# Substitutions at the interface between a nanobody and a LysR family regulator

## The starting design

The starting design was a 122-residue nanobody (VHH) modelled against a LysR family transcriptional regulator from Gammaproteobacteria, of which the sequence below may represent a single domain. All structures and effects described here came from computation, and none was measured in an experiment.

Target sequence: MKLHQLQALVASADSGSIRGAARQMELSQAAVTRALRELEQEQELPLLIRTPAGLGFTPYGKMLLAHARLVLNQLEQANMEMAGLRGLAEDQVKVAITPWLMLTVLPPAVMAFRKKMPKVKLE

Starting nanobody sequence: QVQLQESGGGLVQAGGSLRLSCAVSGSISDIRTGGWYRQAPGKQREFVASIFSPRFKEYRDSVKGRFTISRDNAKNTVYLQMNSLKPEDTAVYYCNAQVYLDDPNGDEYDYWGQGTQVTVSS

Folding the sequences together gives this model.
């Protein structure tokens, strides 16, 4: 199973329709439909229920949907943590230009203060 | 437009066999789920069998072991092999299908055939 298929499944559940999922994902309805058909064919289980009242899910679809939400949430969390680490690396570089001035005039107490704030480093 | 055409019904003696066919035609890319329902006079329509894939088939308990559902994707056809037929199997048999349409915006609801009569004499 592929990530875009799980995304299509979750978007369809959240919006209640293929059209709504397509809007949310900024994809065509054909692309969302194809992702869901491929997912059903790969799993060999019916996942969706289509009625005039709207889009529903089989017990197999509900189980997979629960896992799909967990996978997507974990991926989002990983992306947020990686973005945080890039921010820390940038902060370390931005402090580099001022340390020569700080080292020439700063008392030992200021150096101890920097030790307690490890996100800020000197060149 | 999607059309379902049943064939293979008729009169058979108890213990005999029949094979029903349901040809699905129209602007479809594939059959999603094929199935059979039946209705005897004065009774409600009841589920008989369905097939989503070779590994996912469902049967009414009273026909398990006697009826076999299958599909031929190349011909867009669903089959019901009915063996060891009993007088209580007498009914009009309706094909039902859910399909994947060529038009992704089309209605992918259930489609029904006109029905074929199966009569099992004692």
């Amino acid at each position: 199973m592929k990530l875009h298929q799980l995304q299509a499944l979750v978007a369809s559940a959240d919006s209640g329709s293929i059209r709504g999922a397509a809007r949310q994902m900024e994809l065509s309805q054909a692309a969302v439909t194809r992702a869901l058909r491929e997912l059903e064919q790969e799993q060999e289980l019916p996942l969706l229920i289509r009625t005039p009242a709207g889009l529903g899910f089989t017990p197999y679809g509900k189980m997979l949907l629960a896992h799909a939400r967990l996978v997507l949430n974990q991926l989002e969390q990983a992306n947020m943590e990686m973005a945080g680490l890039r921010g820390l690396a940038e902060d370390q570089v931005k402090v580099a230009i001022t340390p020569w001035l700080m080292l020439t005039v700063l008392p030992p107490a200021v150096m101890a203060f920097r030790k307690k704030m490890p996100k800020v480093k000197l060149e | 437009q999607v059309q379902l055409q049943e064939s293979g019904g008729g009169l058979v003696q108890a213990g005999g066999s029949l094979r029903l066919s349901c040809a699905v035609s129209g602007s479809i890319s594939d059959i999603r789920t094929g199935g059979w329902y039946r209705q005897a006079p004065g009774k409600q329509r009841e589920f008989v069998a369905s097939i989503f894939s070779p590994r996912f088939k469902e049967y009414r308990d009273s026909v398990k072991g006697r009826f076999t559902i299958s599909r031929d994707n190349a011909k867009n056809t669903v089959y019901l092999q009915m063996n060891s037929l009993k007088p209580e199997d007498t009914a009009v048999y309706y094909c039902n299908a859910q399909v994947y349409l060529d038009d992704p915006n089309g209605d992918e609801y259930d489609y029904w055939g006109q029905g074929t009569q199966v009569t099992v004499s004692s």

Residues are numbered sequentially along each chain, not by an antibody scheme. The site on the target comprised a helix running through Ala30, Thr33, Arg37 and Glu40, a loop from Glu44 to Leu47, a short strand from Leu48 to Arg50, and Tyr60 on another helix.

All three binding loops of the nanobody took part. In CDR1, Ser29 hydrogen-bonded to the target's Arg37, while Arg32 reached Glu40 and the Leu48 backbone. In CDR2, Phe52, Ser53 and Phe56 covered the target's loop. CDR3 spanned helix and strand, with Tyr100, Leu101 and Pro104 along the helix, Glu108 paired with the target's Arg37 and Arg50, and Tyr109 lying over Arg50, Thr51 and Pro52.

Each step made one substitution in the nanobody and was compared with the current lead, the best design up to that point.

## Loop positions near the target's Ala30 and Glu44

The first step, P104G in CDR3, was predicted to be tolerated, and the starting design remained the lead. The proline ring had rested against the target's Ala30 and Thr33, whereas glycine only grazed Ala30. Elsewhere, the nanobody's Leu101 and Glu108 lost their bonds to Arg37, and Tyr109 left Thr51. In return, its Asp30 bonded to the target's Gln41, Arg55 paired with Glu44, and Tyr100 reached Thr33. These changes may have roughly cancelled.

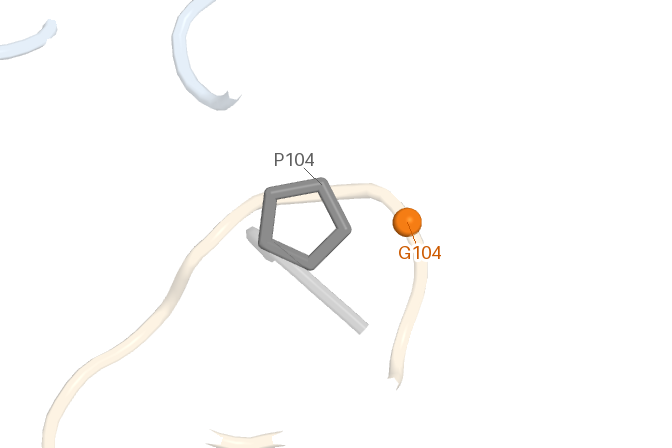
P104G with the old binder laid onto the new pose, the old side chain in gray and the new residue in orange; target residues, blue in the close-ups, are too distant to be drawn here. Here and below, any dashes link polar atoms that lie close in one sampled model; only those that persist from model to model count as bonds in the text.

R55T, in CDR2, was computed to be neutral and was not retained. Arg55 had made only marginal contact with the target's Glu44, and the shorter threonine formed a hydrogen bond to it. The nanobody's Glu108 meanwhile stopped packing against Arg50. The new polar contact brought no net gain.

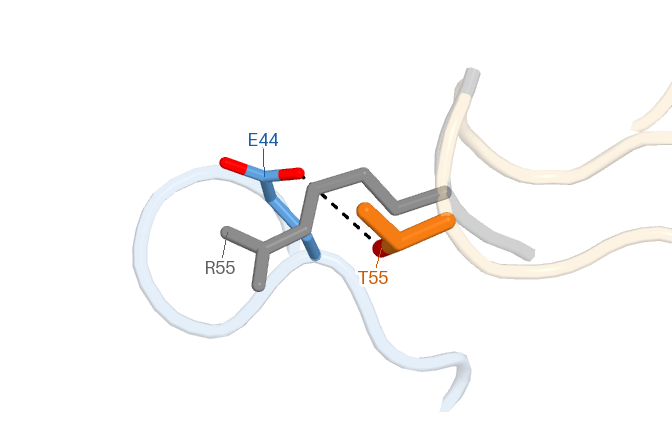
Close-up of R55T with the target's Glu44.

## CDR1 beside the target's Glu40 and Arg37

The substitution R32L was predicted to be severely damaging and was discarded. Arg32 had formed a salt bridge with the target's Glu40 and a hydrogen bond to the backbone of Leu48, linking the nanobody to both helix and strand. Leucine's side chain can make neither interaction, and the variant could not be placed reliably on the target.

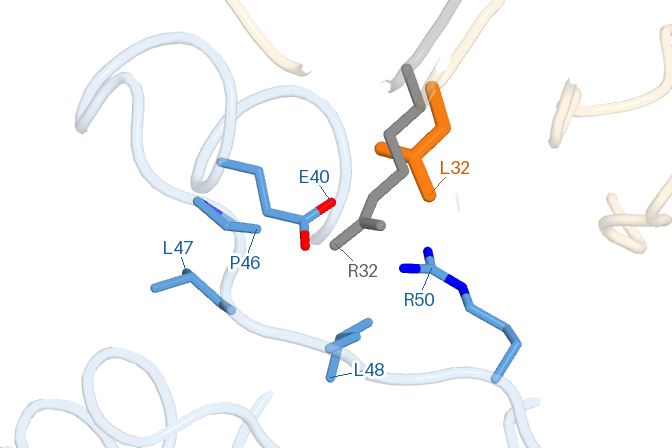
Close-up of R32L with the target's Glu40, Pro46, Leu47, Leu48 and Arg50.

With R32I, the computed effect was also strongly unfavorable. Again no dependable binding arrangement emerged, so there were no new contacts to interpret. Isoleucine branches closer to the backbone than leucine, but is equally unable to offer a charge or a hydrogen bond to the target's Glu40 and Leu48.

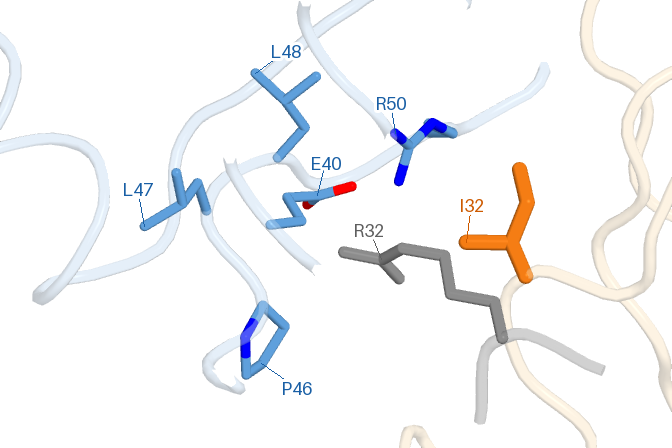
Close-up of R32I with the target's Glu40, Pro46, Leu47, Leu48 and Arg50.

R32H was computed to be unfavorable, though less drastically, and the lead was unchanged. Its placement on the target was likewise uncertain. Histidine can donate a hydrogen bond, but it is shorter than arginine and mostly uncharged at neutral pH. Together, these variants suggested that the position needed arginine's combination of reach, positive charge and hydrogen-bond donors.

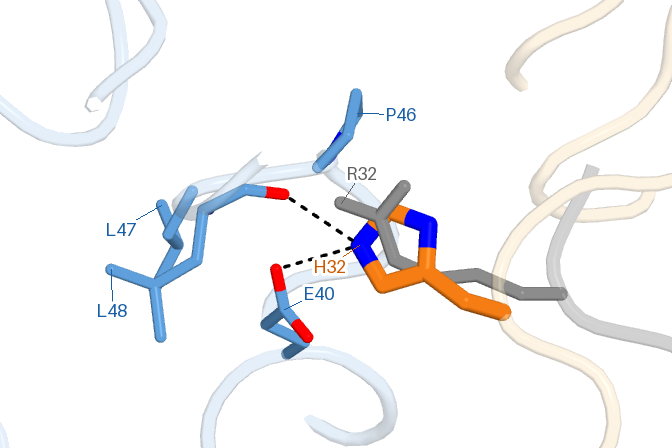
Close-up of R32H with the target's Glu40, Pro46, Leu47 and Leu48.

At the next step, S29P was predicted to be tolerated, without displacing the lead. Serine's hydrogen bond to the target's Arg37 disappeared, proline found no consistent partner, and the nanobody shifted on the target. Its Leu101 and Glu108 released Arg37, and Pro104 moved off Ala30. However, its Asp30 formed a salt bridge with Arg37, and Arg55 formed one with Glu44. The exposed Arg37 thus appeared able to change partners at little cost.

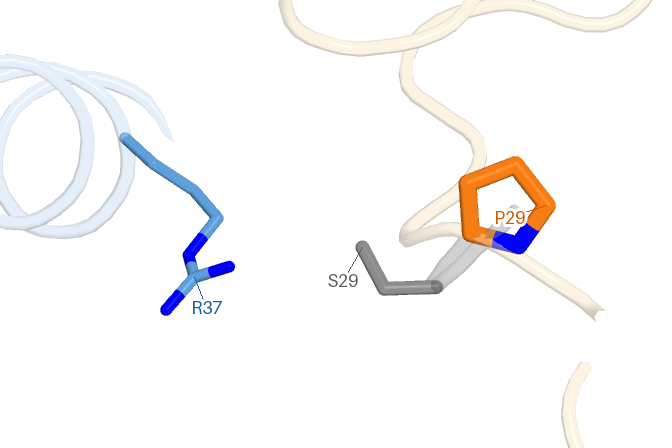
Close-up of S29P with the target's Arg37.

## CDR3 beside the target's Arg50

E108W was computed to be strongly favorable and became the current lead. Glu108 had made salt bridges with the target's Arg37 and Arg50 and had lain against the latter. Tryptophan gave up those charge pairs and instead spread across Leu48, Ile49 and Arg50, while its backbone hydrogen-bonded to Arg50. A broad indole ring suits such a surface, since it can cover both nonpolar groups and the long side chain of an arginine.

Both target arginines found other acidic partners: the nanobody's Asp107 paired with Arg50, and its Asp30 paired with Arg37 while also bonding to Gln41. Against this, the hydrogen bonds from Tyr100 to Glu40 and from Leu101 to Arg37 were lost, as was the packing of Pro104 against Ala30. The gain probably came from covering the strand while neighboring residues took over the charge pairing.

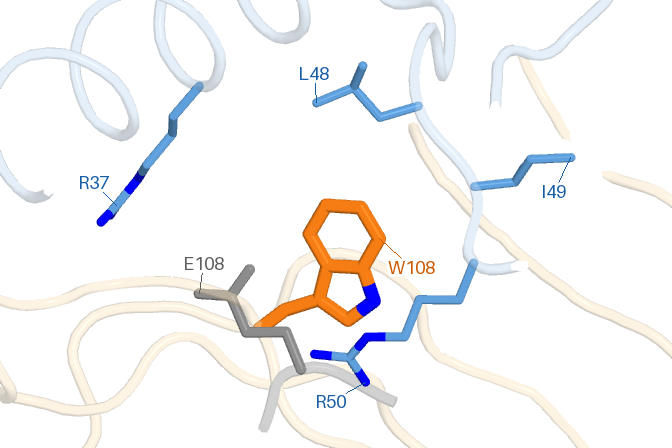
Close-up of E108W with the target's Arg37, Leu48, Ile49 and Arg50.

## Around the target's Glu44–Leu47 loop

F52Y, made in CDR2 of the Trp108 lead, was predicted to be highly damaging and was dropped. Phe52 had nestled against the target's Glu40, Glu44, Leu45 and Pro46. Tyrosine kept these contacts and added a hydrogen bond to the Glu40 backbone, and the backbone of the nanobody's Asn105 gained one to Thr33. The losses were Asp30's bond to Gln41 and Ser53's packing against Glu44. These contacts did not readily explain so large a penalty, although the extra hydroxyl may have been awkward to accommodate in a close-fitting site.

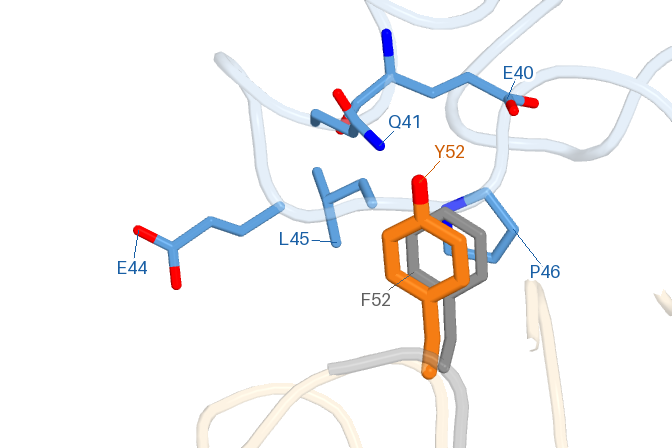
Close-up of F52Y with the target's Glu40, Gln41, Glu44, Leu45 and Pro46.

The computed effect of F56P was strongly unfavorable, leaving the lead as it was. Proline still touched the target's Leu45, Pro46 and Tyr60, as phenylalanine had. However, the nanobody's Ser53 lost both its packing and its hydrogen bond at Glu44, and Asp30 lost Gln41. Proline offers less surface and restricts the backbone, so it may have covered this hydrophobic patch poorly while also distorting CDR2.

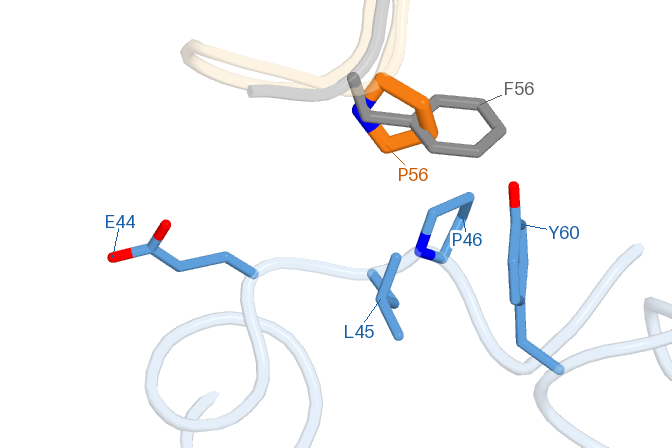
Close-up of F56P with the target's Glu44, Leu45, Pro46 and Tyr60.

R32L was then made in the Trp108 lead, where it was again predicted to be severely damaging and was set aside. Without arginine's bonds to the target's Glu40 and Leu48 backbone, the complex had no trustworthy arrangement. The added coverage of the strand evidently could not make up for them.

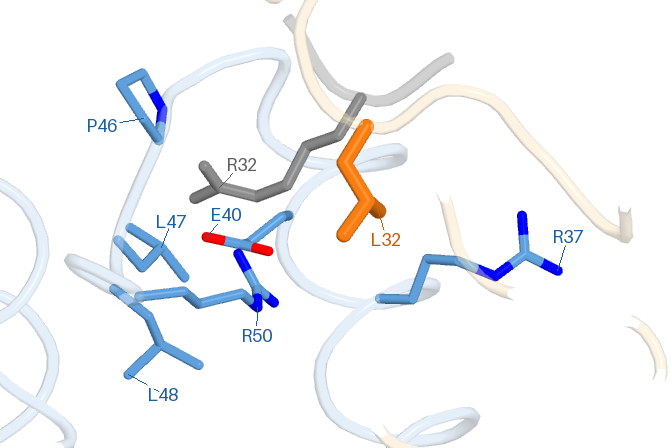
Close-up of R32L in the Trp108 design with the target's Arg37, Glu40, Pro46, Leu47, Leu48 and Arg50.

## CDR3 and CDR2 along the helix and loop

N105G, in CDR3, was computed to make no appreciable difference and was not carried forward. Asn105 had only brushed the target's Gln29 and Thr33, and glycine kept a faint contact with Gln29. The side chain seemed to contribute little at this edge of the site.

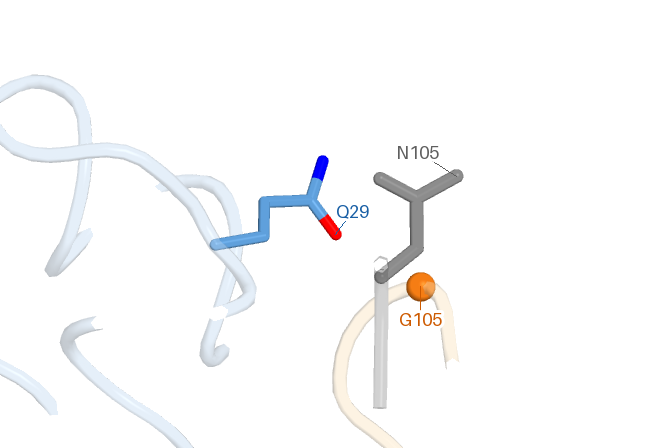
Close-up of N105G with the target's Gln29.

The substitution R55I was predicted to be advantageous, and the design carrying both Ile55 and Trp108 became the current lead. In the preceding lead, Arg55 had formed a salt bridge with the target's Glu44. Isoleucine lay against that residue instead, and the nanobody's Asp30 lost its salt bridge with Arg37.

An exposed salt bridge competes with water and restrains flexible side chains, so its net value can be small. Isoleucine may have gained more by covering the nonpolar stem of the glutamate. This would fit the neutral result for the smaller, more polar threonine, although that was tested in the starting design.

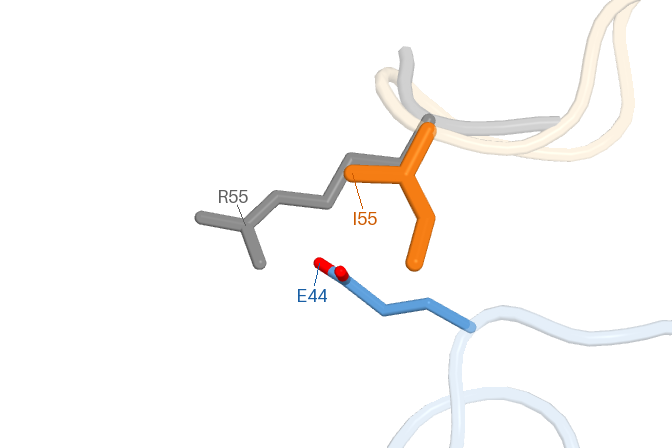
Close-up of R55I with the target's Glu44.

F56Y was predicted to be tolerated, and the lead kept phenylalanine. Tyrosine covered the same target residues, Leu45, Pro46 and Tyr60, while a backbone hydrogen bond that the lead made between its Pro104 and the target's Ala30 was lost. Taken with the proline result, this suggested that position 56 favored an aromatic ring and, unlike position 52, had room for a hydroxyl.

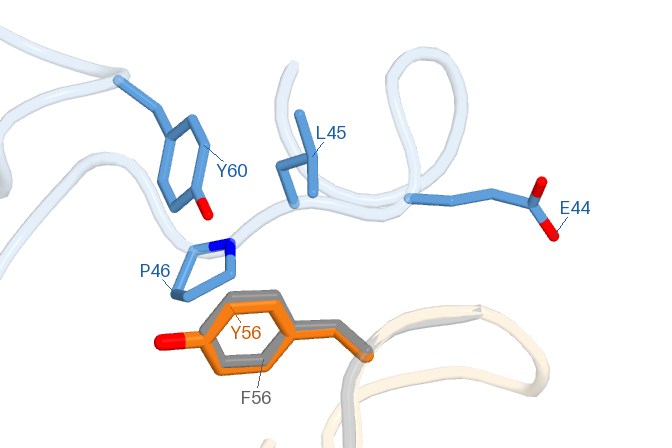
Close-up of F56Y with the target's Glu44, Leu45, Pro46 and Tyr60.

For N105V, the computed effect was neutral, so asparagine stayed. Valine merely skimmed the target's Gln29, Ala30 and Thr33, much as asparagine had skimmed Gln29 and Thr33. Neither removing this side chain nor making it hydrophobic had mattered, consistent with a peripheral position.

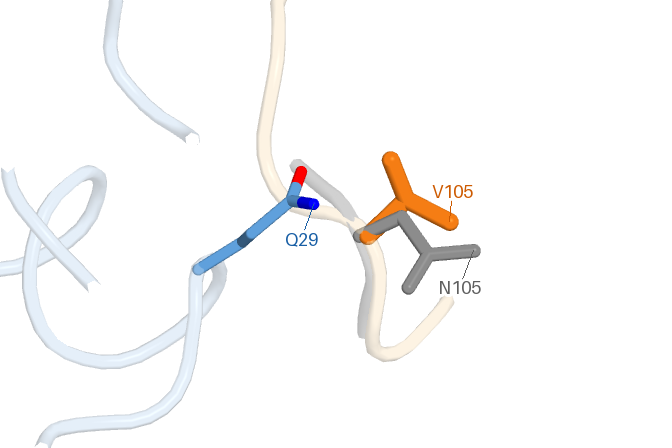
Close-up of N105V with the target's Gln29.

Y100K, in CDR3, was computed to be strongly unfavorable and was not kept. Tyr100 had lain across the target's Thr33 and Arg37, whereas lysine retained only Thr33. The nanobody's Asp30 and Trp108 both came into contact with Arg37, the former through a salt bridge. At the same time, Trp108 stopped packing against Arg50, and the hydrogen bonds from Ser29 to Arg37 and from Pro104 to Ala30 were lost. Replacing a flat ring with a positive charge beside an arginine probably removed useful packing and introduced repulsion.

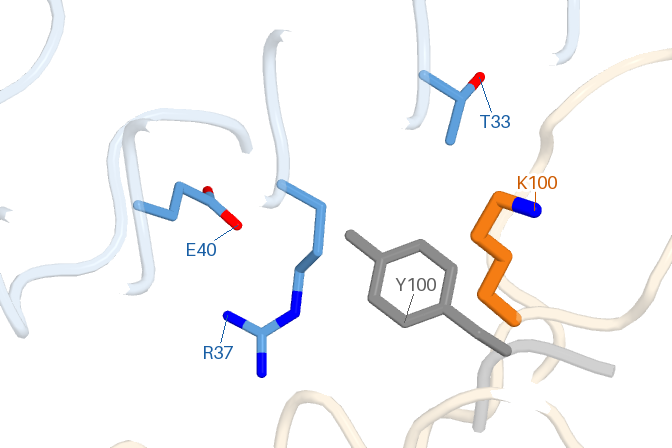
Close-up of Y100K with the target's Thr33, Arg37 and Glu40.

## The resulting design

The best design overall carried R55I and E108W. It was computed to be far more favorable than the starting nanobody, although confidence in its predicted interface was only moderate.

Final nanobody sequence: QVQLQESGGGLVQAGGSLRLSCAVSGSISDIRTGGWYRQAPGKQREFVASIFSPIFKEYRDSVKGRFTISRDNAKNTVYLQMNSLKPEDTAVYYCNAQVYLDDPNGDWYDYWGQGTQVTVSS

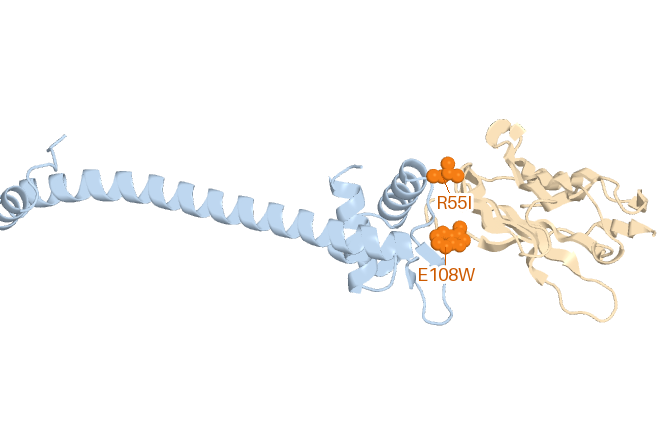
The whole final complex, with the target in pale blue, the nanobody in pale orange and the substituted side chains Ile55 and Trp108 as orange spheres.

## What the target wants from a binder

The predictions favored a charged anchor surrounded by aromatic and aliphatic packing. The anchor was the nanobody's Arg32, bridging the target's Glu40 and Leu48 backbone. Around it, they favored tryptophan at 108 over the Leu48–Arg50 strand, tyrosine at 100 across Thr33 and Arg37, phenylalanine at 52 between Glu40 and Pro46, and phenylalanine or tyrosine at 56 over Leu45, Pro46 and Tyr60. At 55, isoleucine against Glu44 was preferred to arginine. Nanobody positions 29, 104 and 105 accepted the substitutions tried, without benefit.

The predictions argued against a nonpolar residue or histidine at 32, an added hydroxyl at 52, proline at 56 and lysine at 100. They also cautioned against pairing every target charge by default, since both retained substitutions exchanged salt bridges for packing.